Substitutions in a minibinder directed at a protein adenylyltransferase

The target was a protein adenylyltransferase from Euryarchaeota.

Target sequence: MKEYQSIKSQVLALLERELPVLRERYGIKTIGIFGSVSRGEDTPESDLDIIYSFRPEMDTYDNLLDLGDFLEDLFQRKVDLVPEEWMSERFRASVMTEAIFCARERGTA

Starting binder sequence: SKEMIKEEIERVKRLFKIIVKFQNIVLRQIIALQALVKALKESGAPKEEYDSAVRDLNDLYGIFQKLLDMYAMLERMLAEAKAAYAQ

Co-folded model of the target and the binder:
């Protein structure tokens, strides 16, 4: 009998694979996971907690809904999107201790 | 068409769910930070520490006000869409 395994590694691999689409189509500046999935403590009923930011020109209601649909289709599970800018500095710091962000482009600036 | 209006109603309902989740996240932070600011004042904490907590709290109030404004806008959109659907 096969026990449930955390989706952490699968989620990270899929986010990394789709990062070009996330950047180009959805205007994602940063994207990562936190919560139970990032800790490897998820269950089949766990939501996938995603912390993100958009480039300012892409920060629209329609884009948020489209991003949500894309991610829920990709992961076949409910996704809770949390924007970085709607966190206090203190809350963001707490999330950052467990958050795992997809590789950022290596920029010169 | 009635199909297009129905789709708009459902999109607005999805946005309500998202906005309420954001409201709850920000509200919990506000409550915790209000308690911290009170504790720092009562303990005579260094000015820098107190001022930092107050800045964070003020930022959260601003964020929460934006979410209240977004909620109010969604209420108007939903009412307009439902009225249009009834025609």
């Amino acid at each position: 009998m096969k026990e449930y395994q955390s989706i952490k590694s699968q989620v990270l691999a899929l986010l990394e694979r789709e990062l070009p689409v996330l950047r180009e189509r959805y205007g994602i500046k940063t994207i990562g996971i936190f919560g139970s999935v990032s800790r490897g403590e998820d269950t089949p009923e766990s939501d996938l907690d995603i912390i993100y930011s958009f480039r300012p020109e892409m920060d629209t209601y329609d884009n948020l809904l489209d991003l949500g649909d894309f991610l829920e289709d990709l992961f076949q599970r409910k996704v809770d999107l949390v924007p970085e800018e709607w966190m206090s500095e203190r809350f963001r710091a707490s999330v950052m201790t467990e958050a795992i962000f997809c590789a950022r482009e290596r920029g010169t600036a | 068409s009635k199909e297009m209006i129905k789709e708009e109603i459902e999109r607005v309902k999805r946005l309500f769910k998202i906005i309420v989740k954001f409201q709850n996240i920000v509200l919990r932070q506000i409550i915790a930070l209000q308690a911290l600011v009170k504790a720092l004042k009562e303990s005579g904490a260094p000015k820098e520490e107190y001022d930092s907590a107050v800045r964070d709290l003020n930022d959260l109030y601003g964020i929460f006000q934006k979410l209240l404004d977004m909620y109010a806008m969604l209420e108007r959109m939903l009412a307009e869409a439902k009225a249009a659907y009834a025609q």

All structures and binding outcomes described here were computed rather than measured.

The first design carried R14E in helix 1 of the binder, where Arg14 lay against target Leu65 and formed a salt bridge with target Asp69. The variant was predicted to be less able to bind and was discarded. No reliable placement on the target emerged, possibly because glutamate turned the attraction to Asp69 into a repulsion.

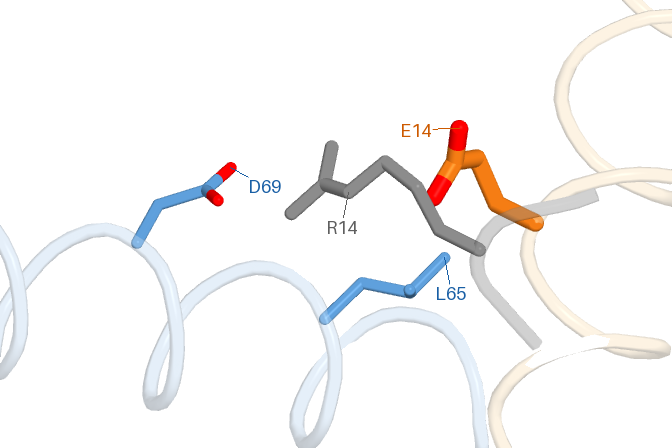
R14E, with the old side chain in gray, the new one in orange, and target Leu65 and Asp69 in blue. Only one of the repeated predictions is pictured each time, with dashes for its possible hydrogen bonds; the text follows the consensus of the predictions, so the two can differ.

I25F, also in helix 1, replaced an isoleucine that only grazed target Val82 and Phe91. The substitution was expected to improve binding, and this became the best design so far. Phe25 rested against target Val82, Met87 and Phe91, suggesting that its ring filled a hydrophobic space that isoleucine could scarcely reach.

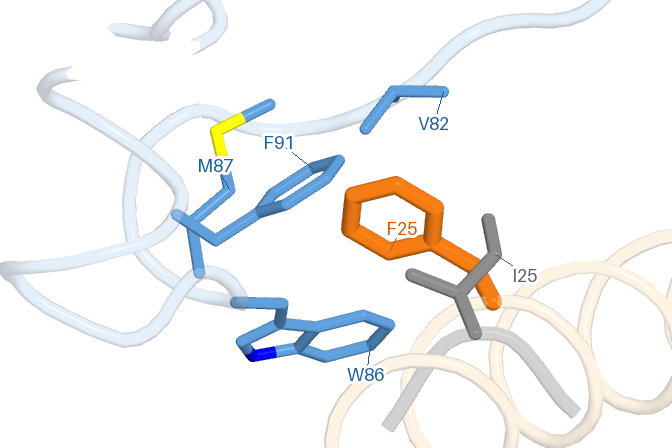
I25F beside target Val82, Trp86, Met87 and Phe91.

One turn further along, Q29L replaced a glutamine that touched target Phe91 and hydrogen-bonded to the target's Ser88 side chain and the backbone of Trp86 and Ser88. Predicted binding was far worse, and Gln29 was kept. The variant could not be positioned with confidence. Leucine cannot hydrogen-bond through its side chain, so it probably left the polar groups of this target loop without a partner.

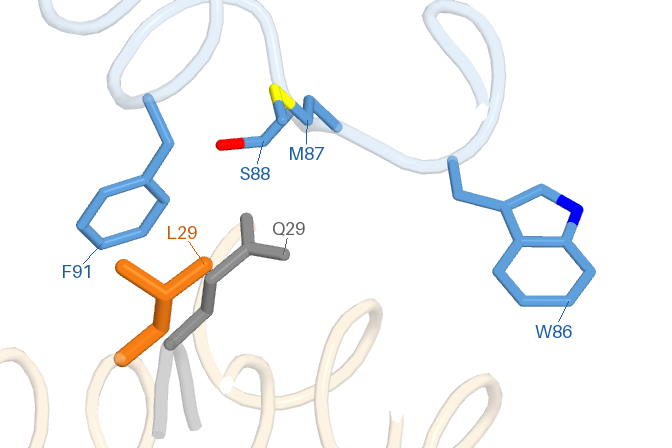
Q29L beside target Trp86, Met87, Ser88 and Phe91.

In helix 2 of the binder, I63N replaced an isoleucine lying against target Trp86. The computed verdict on binding was neutral, and Ile63 stayed. Asparagine made the same contact, which implied that the position did not require a hydrophobic side chain.

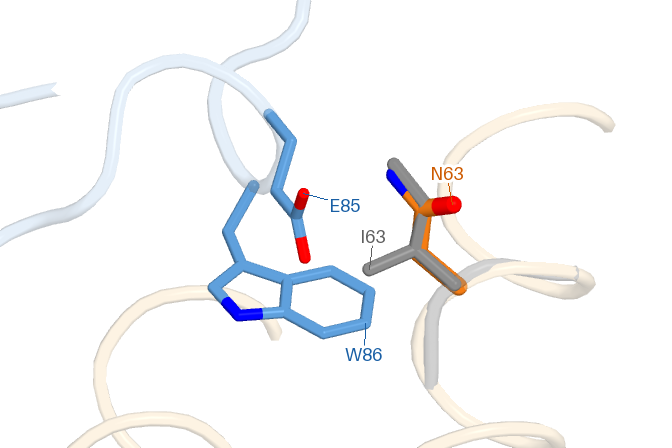
I63N beside target Glu85 and Trp86.

R14K changed the binder arginine that met target Leu65 and Asp69. Binding was predicted to be neither stronger nor weaker, and Arg14 remained. Lysine preserved both the packing and the salt bridge. Taken with R14E, this suggested that positive charge mattered more than the group carrying it.

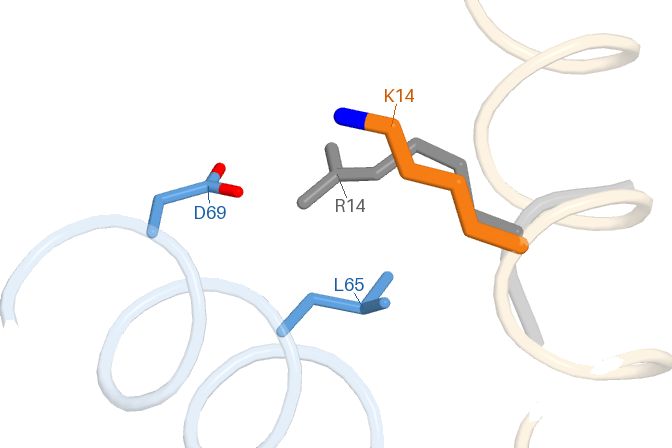
R14K beside target Leu65 and Asp69.

I63K returned to the binder isoleucine next to target Trp86. Against the best design so far, the variant ranked far higher for predicted binding and took its place. Lys63 still lay along Trp86 and also hydrogen-bonded to the backbone of target Glu85. Its flexible carbon chain may have covered the ring while placing the terminal amine at a suitable distance from the loop.

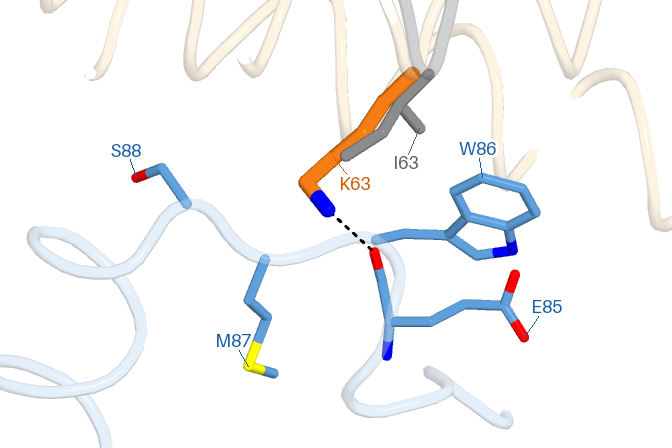
I63K beside target Glu85, Trp86, Met87 and Ser88.

K63Y exchanged that lysine, with its contacts to target Glu85 and Trp86, for an aromatic residue. The modelled variant was less able to bind and was set aside. Tyr63 kept the packing but lacked the backbone hydrogen bond. New contacts elsewhere, of binder Leu33 with target Arg90 and binder Asp56 with target Ser88, apparently did not compensate.

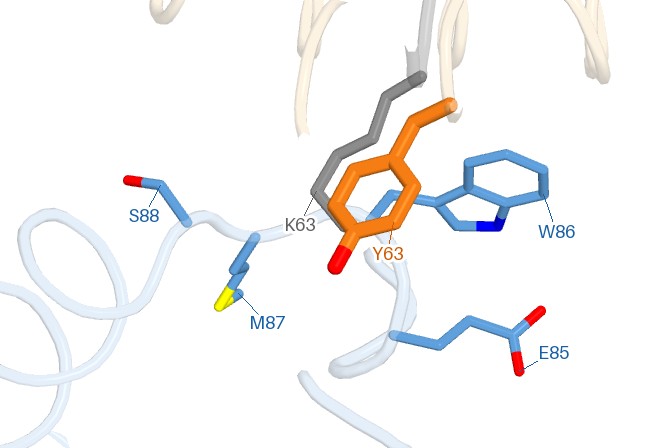
K63Y beside target Glu85, Trp86, Met87 and Ser88.

The next design combined K63R, at the same lysine, with L74I, at a helix 2 leucine resting on target Tyr61. The pair was expected to weaken binding greatly, and neither was retained. Arg63 still touched target Trp86 and hydrogen-bonded to the backbone of Glu85 and Met87, whereas Ile74 hardly reached Tyr61. A bond to Glu85 was therefore no guarantee of a good outcome. Looser packing at position 74 or the bulkier arginine tip could have been responsible.

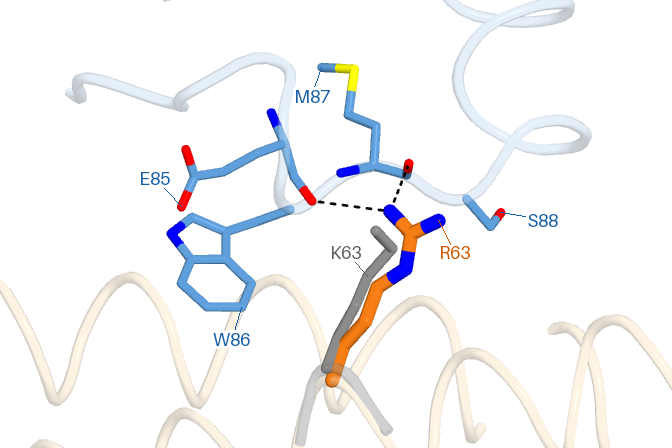
K63R beside target Glu85, Trp86, Met87 and Ser88.

K66Y replaced a helix 2 lysine that formed a salt bridge with target Glu85 and leaned on target Trp86. The prediction was far worse binding, so Lys66 was kept. Tyrosine still met Trp86 but gave up the charge pairing. Binder Met70 also lost contact with target Trp86, and binder Leu74 with target Tyr61, so the cost probably extended along the helix.

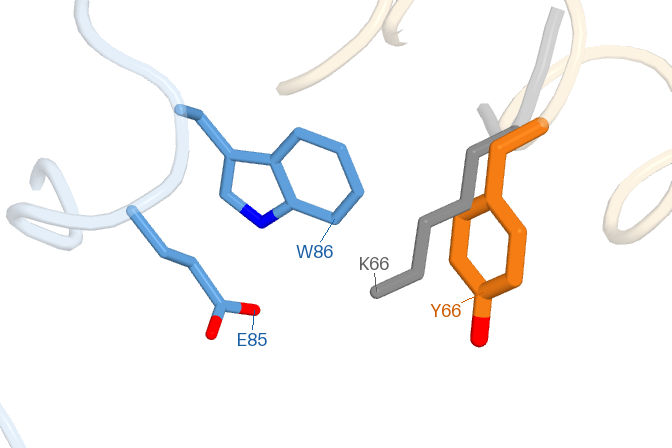
K66Y beside target Glu85 and Trp86.

K63P put proline in place of the lysine that engaged target Trp86 and the Glu85 backbone. The computed verdict on binding was strongly unfavorable, and the design was dropped. Pro63 touched Trp86 without the hydrogen bond, and binder Leu74 parted from target Tyr61. Proline, which lacks a backbone amide hydrogen, may also have distorted helix 2.

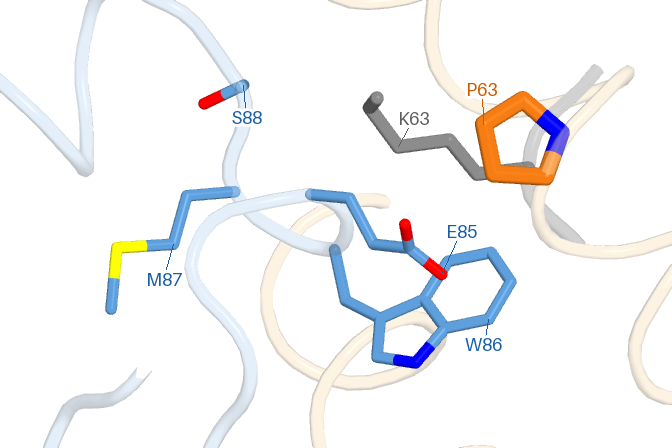
K63P beside target Glu85, Trp86, Met87 and Ser88.

A53S and L67F were made together in helix 2, where Ala53 just brushed target Arg90 and Leu67 sat against target Trp86. The predicted effect was weaker binding, and both were discarded. Ser53 and Phe67 made the same contacts as their predecessors, leaving the decline unexplained.

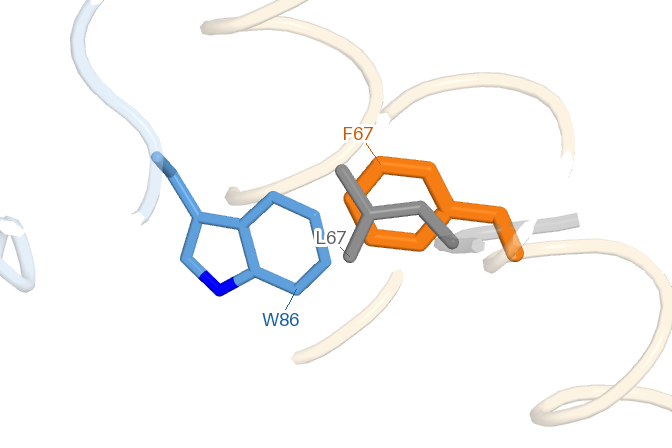
L67F beside target Trp86.

F25W and L67W enlarged binder Phe25, then in contact with target Val82, Trp86, Met87 and Phe91, and binder Leu67, which adjoined Trp86. Compared with the best design so far, the variant ranked far lower for predicted binding and was not kept. Trp25 held on to Val82 and Phe91 and reached target Phe34, but lost Trp86 and Met87. Trp67 stayed on Trp86, and binder Leu33 gained contact with target Arg90. Either new ring may have been too large to fit well.

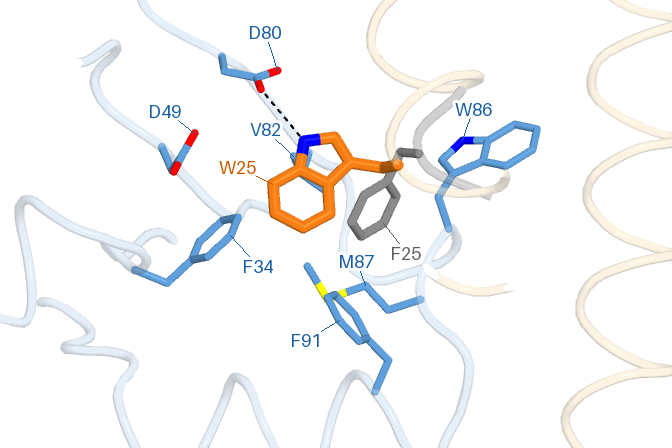
F25W beside target Phe34, Asp49, Asp80, Val82, Trp86, Met87 and Phe91.

F25N and L67M altered the same binder residues on that hydrophobic patch. This variant was predicted to be far less able to bind and was rejected. Met67 maintained contact with target Trp86, but Asn25 only skimmed target Val82 and Phe91. Exchanging a ring for a small polar group was a plausible cause, although a cost from methionine could not be excluded.

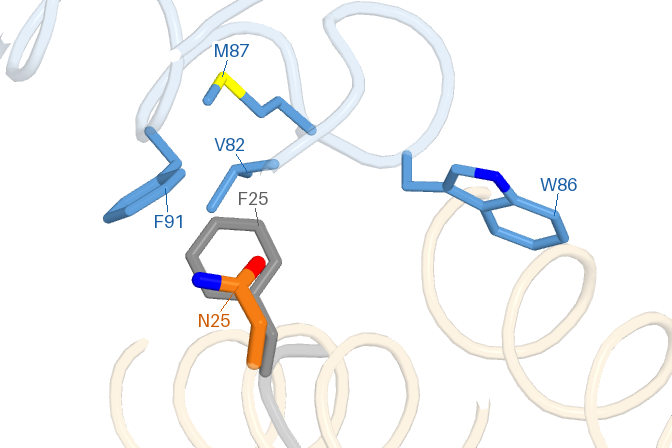
F25N beside target Val82, Trp86, Met87 and Phe91.

Another design paired E8R in helix 1 with M73D in helix 2. Glu8 had no consistent contact with the target, and Met73 lightly touched target Tyr61. The pair was expected to improve binding, giving a new best design so far. Arg8 likewise found no regular partner, while Asp73 hydrogen-bonded to Tyr61. Binder Met77 also settled against Tyr61, and binder Lys21 lost its salt bridge to target Asp80. Closer engagement of the tyrosine may have helped, as may longer-range attraction between Arg8 and the acidic target, but neither substitution was tested alone.

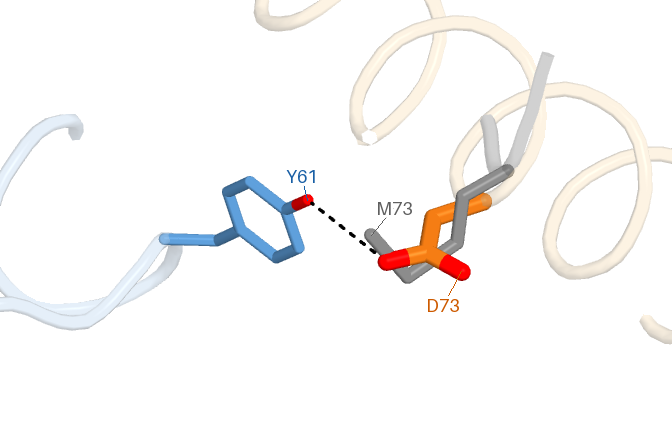
M73D beside target Tyr61.

F22W and L33V both lay in helix 1, where Phe22 contacted target Leu64, Pro83 and Trp86, and Leu33 scarcely met target Arg90. The prediction showed little difference in binding, and neither was adopted. Trp22 kept those contacts and hydrogen-bonded to the backbone of target Leu81, while Val33 remained marginal. Binder Arg11 gained a hydrogen bond to the backbone of target Asp62, and binder Lys21 regained target Asp80, but binder Asp73 lost its bond to target Tyr61. Gains and losses may have cancelled.

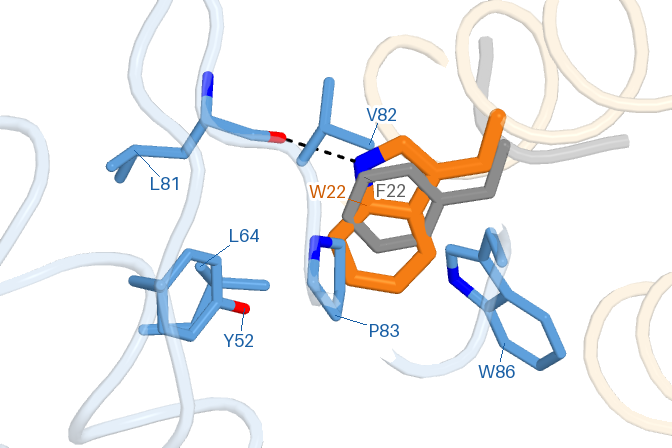
F22W beside target Tyr52, Leu64, Leu81, Val82, Pro83 and Trp86.

F25V and L33I changed the binder phenylalanine spanning target Val82, Trp86, Met87 and Phe91, and the binder leucine at the edge of target Arg90. The computed verdict on binding was unfavorable, and both were dropped. Val25 reached only Val82, while Ile33 met Phe91. Valine was probably too short to cover the patch, although its effect was not isolated.

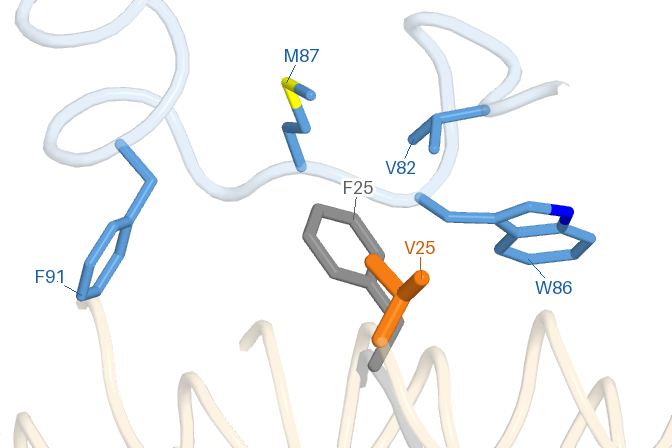
F25V beside target Val82, Trp86, Met87 and Phe91.

F22W was then combined with D73E, replacing the phenylalanine against target Leu64, Pro83 and Trp86 and the aspartate bonded to target Tyr61. Predicted binding was neither clearly stronger nor weaker, so the best design so far stood. Trp22 retained its packing, added target Val82 and hydrogen-bonded to the backbone of target Leu81. Binder Arg11 and Lys21 again gained bonds to target Asp62 and Asp80, respectively, and binder Phe25 reached target Phe34. However, Glu73 had no stable partner and binder Met77 left Tyr61, which perhaps offset the gains.

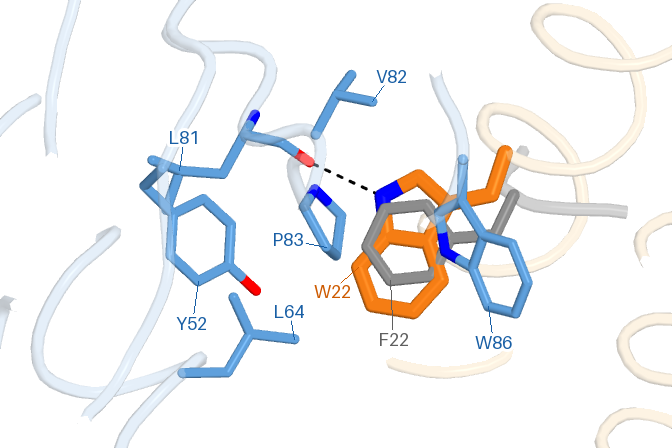
F22W, from the design with D73E, beside target Tyr52, Leu64, Leu81, Val82, Pro83 and Trp86.

The best design overall carried E8R, I25F, I63K and M73D. It ranked far above the starting binder for predicted binding, and its interface was modelled with confidence.

Final binder sequence: SKEMIKERIERVKRLFKIIVKFQNFVLRQIIALQALVKALKESGAPKEEYDSAVRDLNDLYGKFQKLLDMYADLERMLAEAKAAYAQ

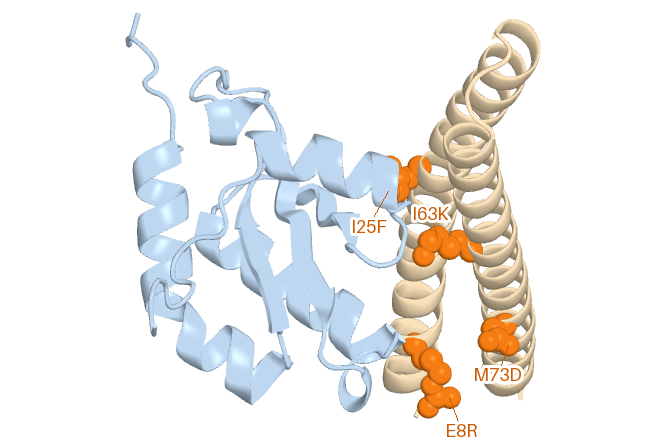
The final complex, with the target in pale blue, the binder in pale orange, and side chains that differ from the start as orange spheres.

Taken together, the predictions favored a binder that surrounded target Trp86 with nonpolar surface while supplying polar partners to its loop. On helix 1, this meant phenylalanine at position 25, hydrogen-bonding glutamine at 29 and an aromatic residue at 22, with a positive charge at 14 opposite target Asp69. On helix 2, it meant lysines at 63 and 66, meeting the backbone and side chain of target Glu85, respectively, and leucine at 67. Binder Met70, Asp73, Leu74 and Met77 gathered around target Tyr61, although the evidence for aspartate came only from paired substitutions.

The predictions disfavored a negative charge at binder position 14, leucine at 29, tyrosine at 63 or 66, and proline at 63. Designs with a smaller, polar or larger replacement for Phe25, any tested replacement for Leu67, or arginine at 63 also fared worse, though each carried a second substitution that may have shared the responsibility.